A binder for this site on a stress-response A/B barrel domain-containing protein faces a mixed chemical problem. Helices and a connecting loop present greasy side chains among acidic ones, beside a strand with backbone groups available for hydrogen bonding. The binder, a nanobody, has to cover the nonpolar surface without stranding polar groups away from water.

Target sequence: MIRHLGGFKFKDETTPEQIRYCFSELRAMVGQLPGLLKIEHGPHKSDEGLDEGLEHVFCMTFDSFESRDAYLPHPIHMERVELFGLYLERAIVLDFEPTPECTAAL

Starting nanobody: QVQLQESGGGLVQAGGSLRLSCAASGRTDSILAMGWFRQAPGKEREFVAAVNWKSGITYYADSVKGRFTISRDNAKNTVFLQMNSLKPEDTAVYYCAGQVGDTSSGNRFDVLYWGKGTQVTVSS

Predicted starting complex, target first:
């Protein structure tokens, strides 16, 4: 399974209501995109100062790289790119596949 | 910082074909996807087709599947829409869209750029 994860910093003038709306629209993609299994997000909560100013974190889980690649040009995703573009100052996005040999768990 | 220029629109009879082109210029090294939307008078802009720039994976609106084909030429930064079996309801202004990972001033996740549009008219 593929993790598509990252962080956002919103513009200083962006309101908490606008941020909530952005994330509600992000969550609404679940069930509309083949192979998008889960979306998780939340405010950044660390005092370490190693965050590059990013304030919100997200993680999307795809069943395959093919599903992730189909997501990029999908109209539902493009609509969210346009929406977030009104309010974002900065973002970082990283993708990886956790494998059994790259996993430790209880 | 990306400019998109559509071409290839025109008048065609129902059942006919047209091929649209959209050339990207400017900072094209960060193109992630390109696609087509259309807008008929008095209607909302609607999705037509798109292609992932690196992988070549495509997505189509249900209304055009089997009739329209999107393709790209990465070397020329150009996306194409081959439109076959055209119907009067395909009449619209067709807009090229480019999804770009814009890193100029203030790291952005993605930015969506739009062309100026090209008219497609399908007569019965």
């Amino acid at each position: 399974m593929i993790r598509h994860l990252g962080g956002f910093k919103f513009k200083d003038e962006t309101t908490p209501e606008q941020i909530r709306y952005c994330f509600s629209e992000l969550r609404a993609m679940v069930g509309q995109l083949p192979g998008l299994l889960k979306i998780e997000h939340g405010p950044h909560k660390s005092d370490e100062g190693l965050d590059e100013g990013l304030e919100h974190v997200f993680c999307m889980t795809f069943d395959s790289f093919e599903s992730r690649d189909a997501y990029l040009p999908h109209p539902i995703h493009m609509e969210r790119v346009e929406l977030f573009g009104l309010y974002l100052e900065r973002a970082i996005v990283l993708d990886f596949e956790p494998t059994p040999e790259c996993t430790a768990a209880l | 910082q990306v400019q998109l220029q559509e071409s290839g629109g025109g008048l065609v009879q129902a059942g006919g074909s047209l091929r649209l082109s959209c050339a990207a210029s400017g900072r094209t090294d960060s193109i992630l996807a390109m696609g087509w939307f259309r807008q008929a008078p008095g209607k909302e802009r609607e999705f037509v087709a798109a292609v992932n720039w690196k992988s070549g994976i495509t997505y189509y609106a249900d209304s055009v599947k089997g009739r329209f084909t999107i393709s790209r030429d990465n070397a020329k930064n150009t996306v194409f829409l081959q439109m076959n079996s055209l119907k009067p309801e395909d009449t619209a202004v067709y807009y090229c869209a480019g999804q770009v990972g814009d890193t100029s001033s203030g790291n952005r996740f993605d930015v969506l750029y739009w062309g100026k549009g090209t008219q497609v008219t399908v007569s019965s």

All structures and changes in binding described here are computed predictions, and none is confirmed by measurement. Residues are numbered sequentially along each chain, not by an antibody scheme. Every mutation is in the binder and is judged against the baseline, the best design up to that point.

## Variant 1: I57->R

The binder is altered by I57->R, and its predicted grip on the target loosens. In CDR2, I57 rests against target E66, D69 and A70. Arginine looks like a natural partner for those acids, yet the variant has no reliable modelled pose. Nearby opposite charges may not compensate for losing a compact side chain, and I57 stays.

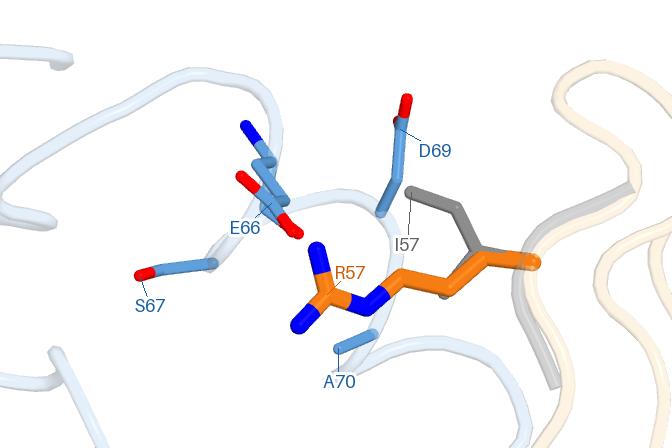
I57->R overlaid on the baseline pose near target E66, D69 and A70, with the old side chain gray, the new one orange and target residues blue. The close-ups each come from a single predicted structure, whose polar contacts are dashed; the text counts only contacts that most of the models share.

## Variant 2: L112->Y

The L112->Y variant, set against the baseline, is predicted to be a weaker binder. L112 in CDR3 lies against target M78, a nonpolar pairing. With tyrosine the placement of the binder becomes uncertain, perhaps because a rigid ring fits this helix face poorly. Leucine is kept.

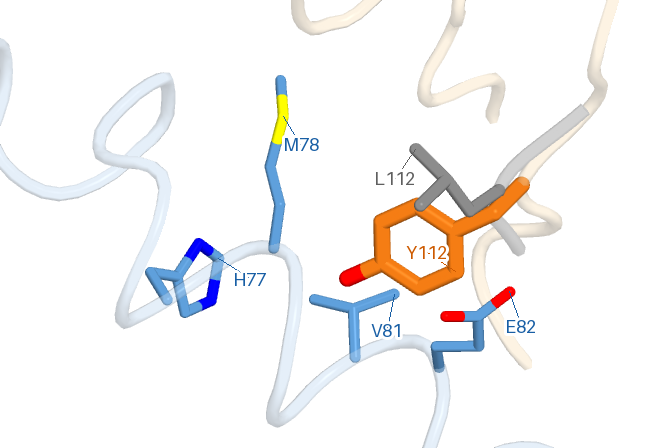
L112->Y overlaid on the baseline pose, with target H77, M78, V81 and E82.

## Variant 3: A33->W

Swapping in A33->W is expected to leave the binder weaker. The methyl group of A33 in CDR1 meets target P73, whereas the tryptophan variant finds no convincing pose. The large indole probably overfills the space, and the mutation is dropped.

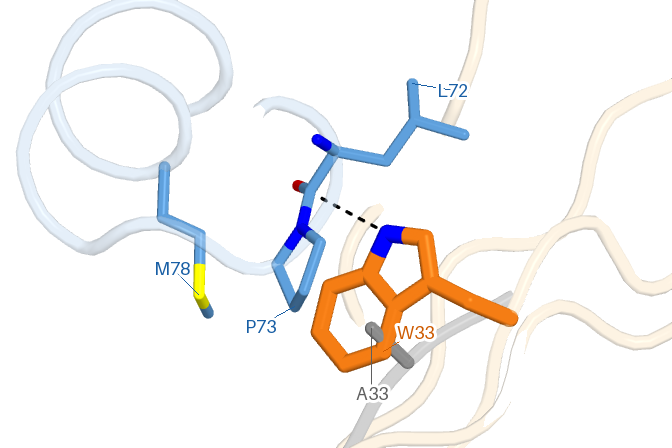
A33->W beside target L72, P73 and M78.

## Variant 4: L32->N

With L32->N, the predicted grip tightens. L32 in CDR1 only grazes target L72, and asparagine makes no lasting contact, so the benefit appears indirect. In CDR3, Q99 trades its packing against target L72 for a hydrogen bond to that residue's backbone. Binder R108 pairs backbone to backbone with target A91 and leans on target I92. This variant becomes the baseline.

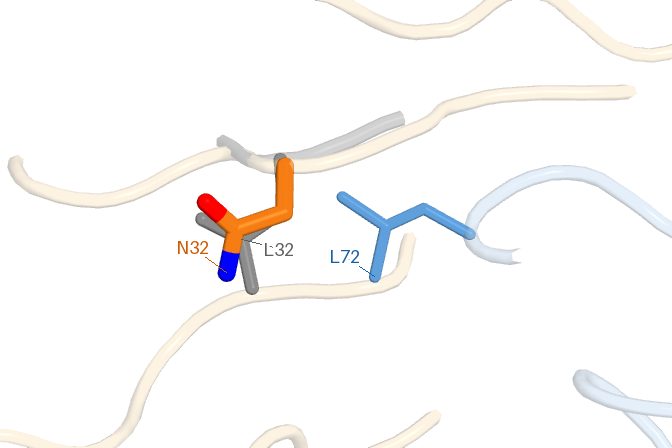
L32->N beside target L72.

## Variant 5: A33->V

Set against the new baseline, A33->V gives a stronger predicted binder. Alanine reaches only target P73, while valine also reaches target L72 and M78. Its short branches plausibly fill a nonpolar hollow too small for tryptophan. Although binder Q99 loses its hydrogen bond to target L72 and binder D110 eases away from target V81, the valine is carried forward.

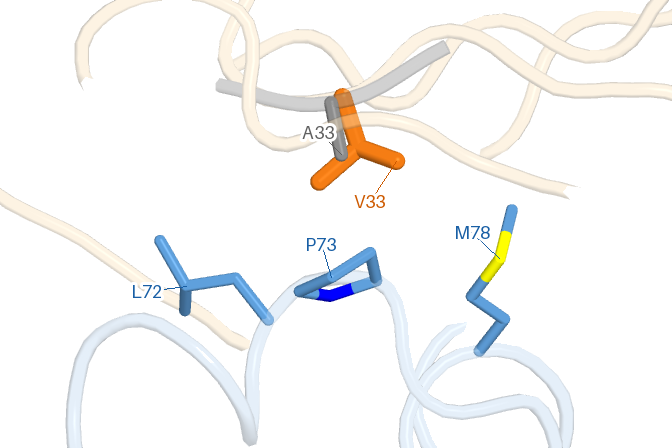
A33->V among target L72, P73 and M78.

## Variant 6: R108->Y + L112->N

Swapping in R108->Y + L112->N leaves predicted binding about the same. In this comparison, both residues at CDR3 position 108 merely skim the target's strand. L112 lies against target E82, whereas N112 hydrogen-bonds to E82 and the M78 backbone, and contacts M78 and V81.

Elsewhere, binder Q99 regains its bond to target L72, but V33 loses target M78 and framework R45 loses a salt bridge to target E82. Gains and losses may cancel, and the baseline stands.

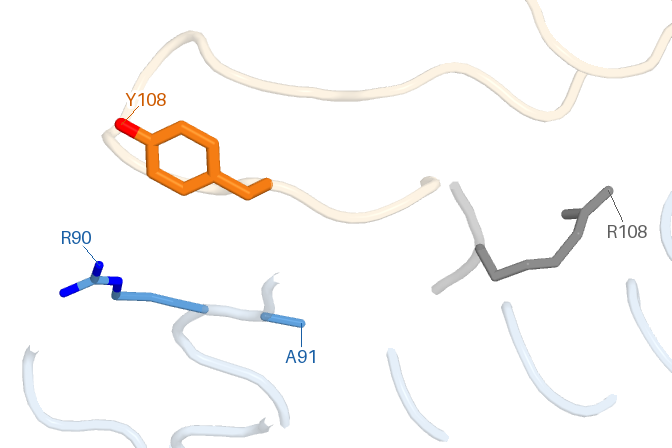
R108->Y near target R90 and A91, with the baseline binder overlaid on the variant's pose.

## Variant 7: V33->M + Y59->F

The binder is altered by V33->M + Y59->F, and its predicted grip loosens sharply, with no dependable pose. In the baseline, V33 fits against target L72, P73 and M78, while Y59 in CDR2 covers target H74 and P75 and hydrogen-bonds to H74. Methionine may be too long, and phenylalanine lacks the hydroxyl. Either could be responsible, and neither is kept.

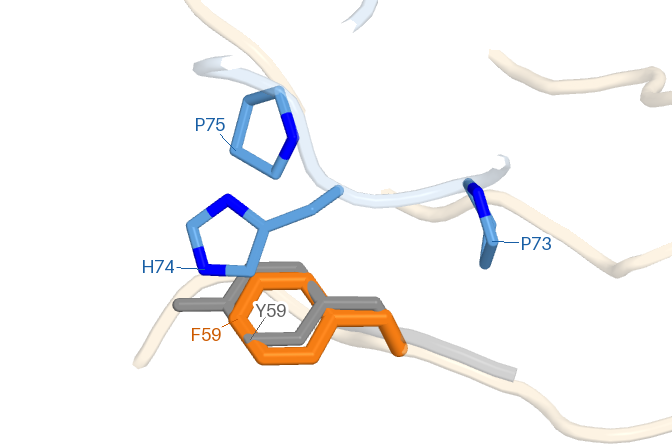
Y59->F beside target P73, H74 and P75.

## Variant 8: N52->K + D110->Q

The N52->K + D110->Q variant is predicted to bind far more weakly than the baseline, and its position on the target is unresolved. N52 in CDR2 hydrogen-bonds to the backbone of target D69 and touches P73, while D110 in CDR3 only brushes target V81. A long lysine may be unable to reproduce the short amide's bond, though the pair cannot be separated. Both are discarded.

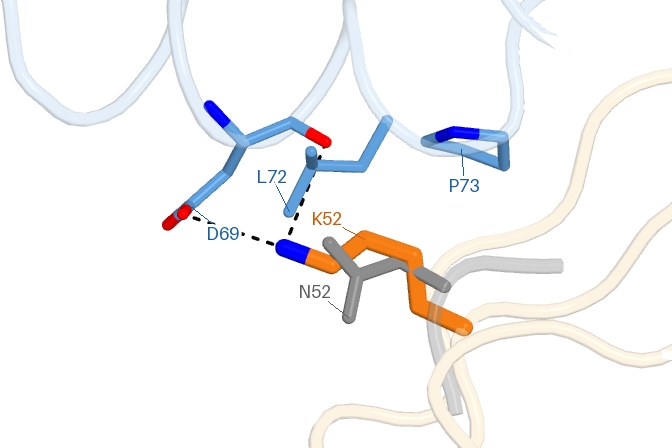
N52->K beside target D69, L72 and P73.

## Variant 9: V111->P

Swapping in V111->P is expected to leave the binder much weaker. V111 in CDR3 makes only glancing contact with target V81, so lost packing hardly explains why no credible pose remains. Proline restricts the backbone and removes an amide hydrogen, which may disturb the loop as it stands. The baseline is unchanged.

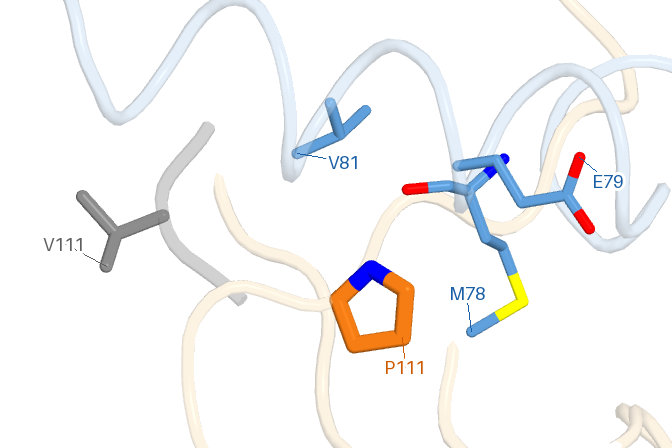
V111->P overlaid on the baseline pose, with target M78, E79 and V81.

## Variant 10: G101->F + V111->P

With G101->F + V111->P, the predicted grip tightens greatly. CDR3 position 101 has no persistent target contact as either residue, but P111 now sits against target G85, where the lack of a side chain lets a ring come close. Binder N107 pairs with the backbone of target A91, F109 gains target V81, and N52 gains target L72. The salt bridge from binder R45 to target E82 is lost.

Since proline alone is unfavorable, its effect depends on position 101, perhaps because the two together reshape CDR3. Phenylalanine is not tested alone. The pair enters the baseline.

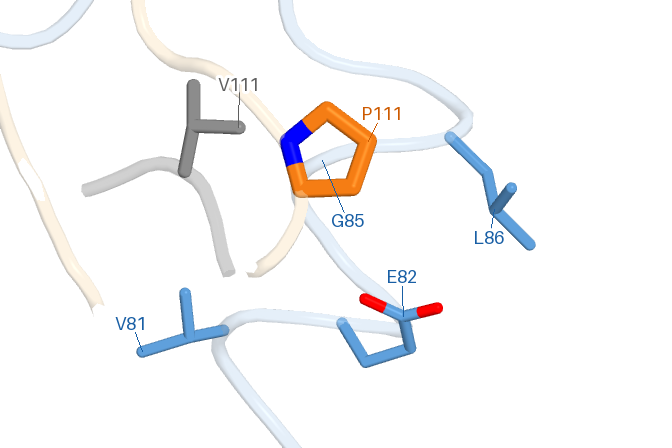
V111->P beside target V81, E82, G85 and L86.

## Variant 11: Y59->W + L112->W

Against this baseline, Y59->W + L112->W is a far weaker predicted binder. W59 still covers target P73, H74 and P75 but loses the hydrogen bond to H74. W112 still covers target M78, V81 and E82, with a bond to the M78 backbone replacing the one from its own backbone to E82. Binder V33 loses target M78, suggesting that the added bulk disturbs the fit. Neither tryptophan is retained.

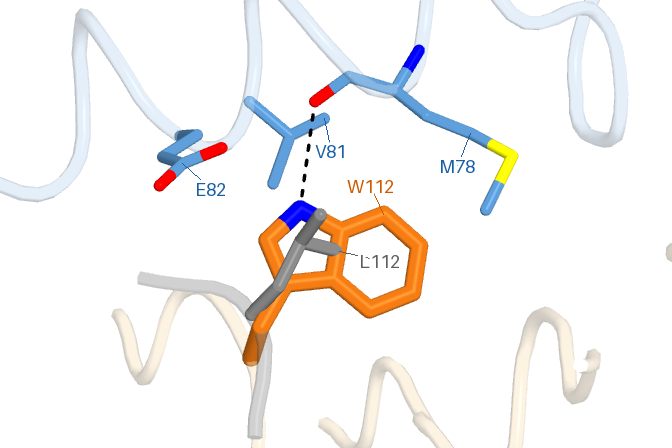
L112->W against target M78, V81 and E82.

## Variant 12: I57->N + A97->V

Swapping in I57->N + A97->V leaves an about equally good predicted binder. N57 keeps isoleucine's contact with target D69 but gives up A70. Position 97, at the base of CDR3, remains at the fringe of target M78, while binder A50 gains contact with that methionine. Position 57 seems to tolerate a compact polar residue, at least in this pairing. The baseline stays.

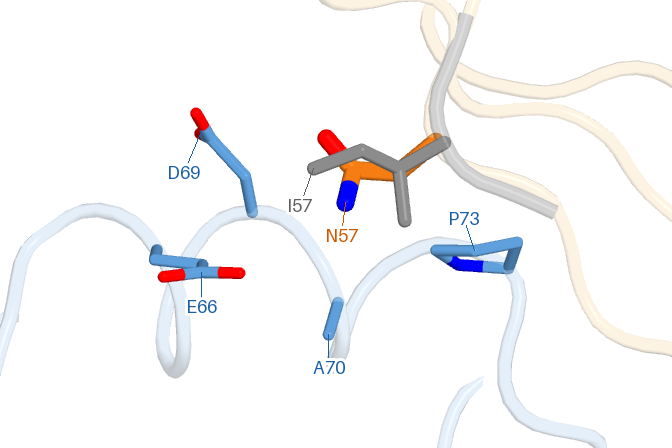
I57->N near target E66, D69, A70 and P73.

## Variant 13: V33->L

The binder is altered by V33->L, and its predicted grip loosens markedly. Valine's fit against target L72, P73 and M78 gives way to an uncertain pose. Leucine is also nonpolar but longer, and branches farther out, so shape is the likely problem. That reading also fits the tryptophan and methionine variants. Valine remains.

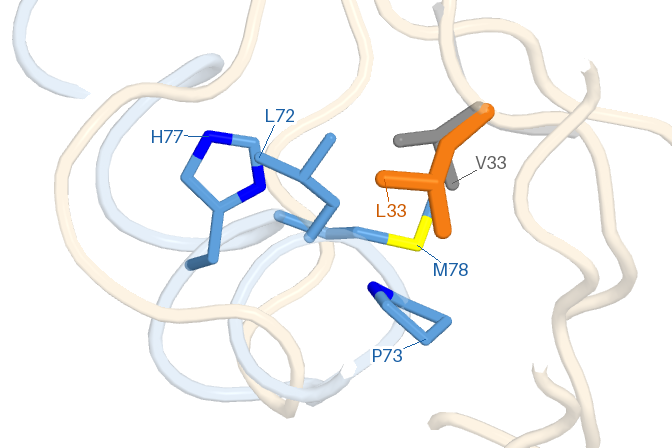
V33->L overlaid on the baseline pose, with target L72, P73, H77 and M78.

## Variant 14: G35->E + Y59->F

The G35->E + Y59->F variant is predicted to be far weaker than the baseline. G35 in CDR1 makes no regular contact, whereas E35 puts a charged side chain against nonpolar target M78, which framework F37 no longer reaches. F59 keeps target H74 and P75 but loses P73 and the hydrogen bond.

Binder R45 recovers its salt bridge to target E82, while L112 loses its backbone bond there and N52 loses target L72. Both a buried charge and a missing hydroxyl could be costly, and the pair is dropped.

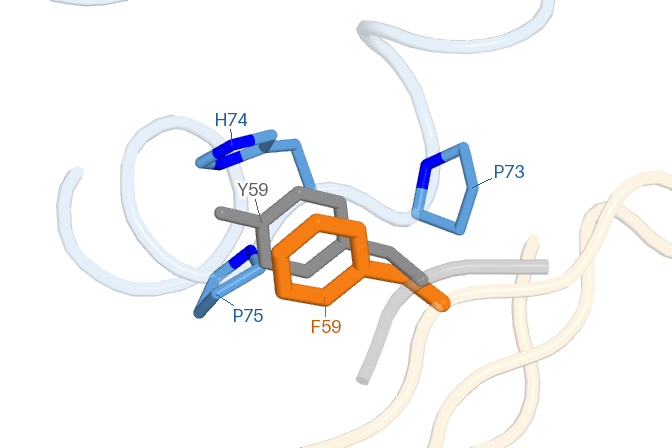
Y59->F near target P73, H74 and P75.

## Variant 15: Y59->D + L112->V

Swapping in Y59->D + L112->V is expected to leave the binder much weaker, and no trustworthy pose emerges. Aspartate removes the ring that covers target P73, H74 and P75, while valine shortens the side chain spanning target M78, V81 and E82. Lost coverage at either place could explain the result. The baseline holds.

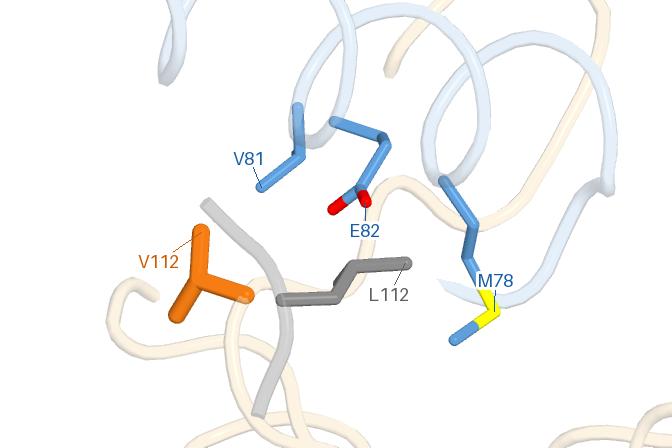
L112->V overlaid on the baseline pose, with target M78, V81 and E82.

## Variant 16: G106->S

With G106->S, the predicted grip loosens severely and the binder's placement is in doubt. G106 in CDR3 has only a faint contact with target R90, which does not explain the loss. Glycine may allow a backbone turn that positions neighboring N107 against the target's strand, and it is kept.

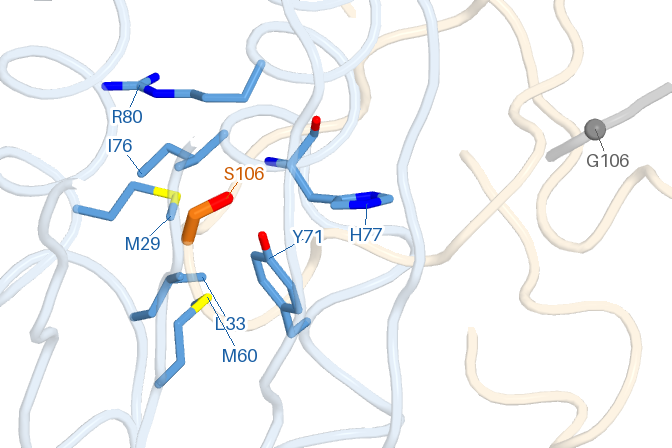
G106->S overlaid on the baseline pose, with target residues including Y71, I76, H77 and R80.

## Variant 17: N52->K + P111->T

Compared with the baseline, N52->K + P111->T is a far weaker predicted binder, without a settled pose. It replaces both the amide bonded to target D69's backbone and the ring resting on target G85. Lysine at 52 again accompanies a large loss, but again has a partner that may share the blame. Neither mutation is adopted.

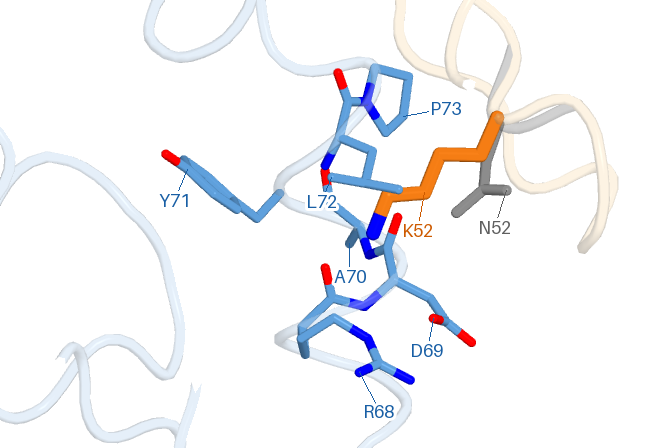
N52->K overlaid on the baseline pose, with target D69, A70, L72 and P73.

## Variant 18: G35->R

Swapping in G35->R is expected to weaken binding greatly. Glycine has no sustained target contact here, and the arginine variant cannot be placed with confidence. Together with the glutamate variant, this suggests that there is little room for a long side chain of either charge near target M78. Glycine stays.

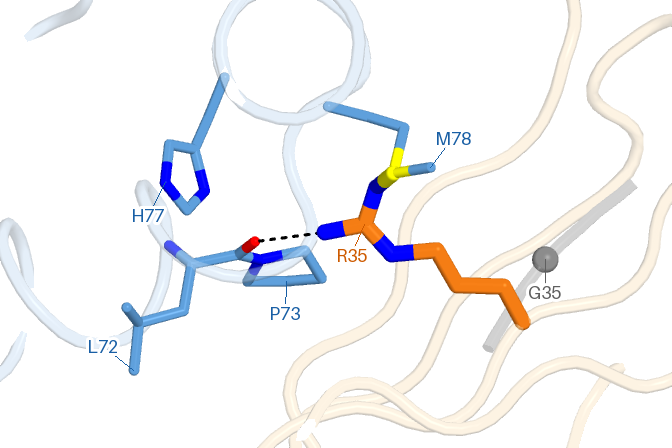
G35->R near target L72, P73, H77 and M78.

## Variant 19: F109->M

The binder is altered by F109->M, and its predicted grip is about unchanged. Methionine keeps this CDR3 residue's contacts with target L88, R90 and A91 and its backbone bond to E89, but gives up V81, F84 and G85. Binder P111 gains target E82 and L86, possibly compensating. An aromatic ring seems dispensable here, but with no clear gain the baseline keeps F109.

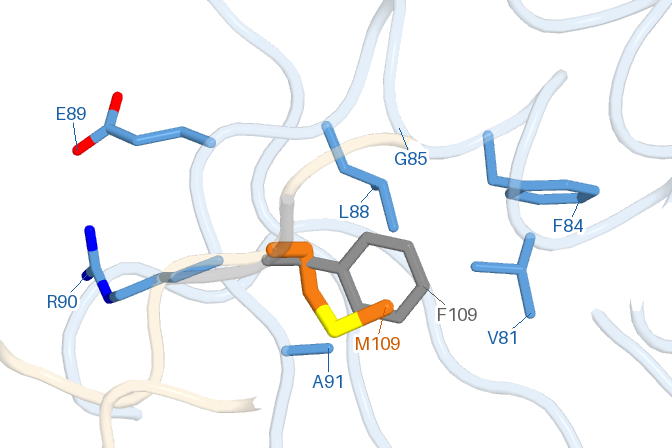
F109->M among target V81, F84, G85, L88, E89, R90 and A91.

## What this target wants

The best design is variant 10, which carries L32->N + A33->V + G101->F + V111->P. It has a confidently modelled interface and is predicted to bind far better than the starting nanobody.

Final sequence: QVQLQESGGGLVQAGGSLRLSCAASGRTDSINVMGWFRQAPGKEREFVAAVNWKSGITYYADSVKGRFTISRDNAKNTVFLQMNSLKPEDTAVYYCAGQVFDTSSGNRFDPLYWGKGTQVTVSS

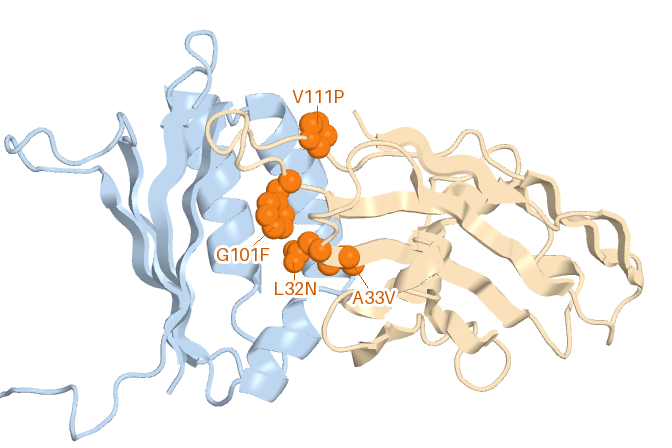
The final complex, with the target pale blue, the binder pale orange and the side chains that differ from the start as orange spheres.

Around target L72, P73 and M78, the predictions favor closely fitted nonpolar groups: valine at binder position 33, supported by A50 and F37, with glycine left at 35. On the target's D69 to P75 stretch, they favor retaining the backbone bond from binder N52, a compact residue at 57, and the ring and hydroxyl of Y59 beside F47. The evidence for 52 and 59 comes only from paired mutations.

In CDR3, the predictions favor a sizeable nonpolar residue at 109, either phenylalanine or methionine, and backbone pairing of 107 and 109 with target A91 and E89. Binder L112 covers the target helix at M78, V81 and E82, and framework W114 hydrogen-bonds to that glutamate. Positions with little or no contact also matter: N32, G106, and F101 in combination with P111.

The predictions disfavor side chains larger than valine at 33, bulky rings at 112, proline at 111 without its partner, and long charged residues at 35, 52 or 57, even where target acids lie close by.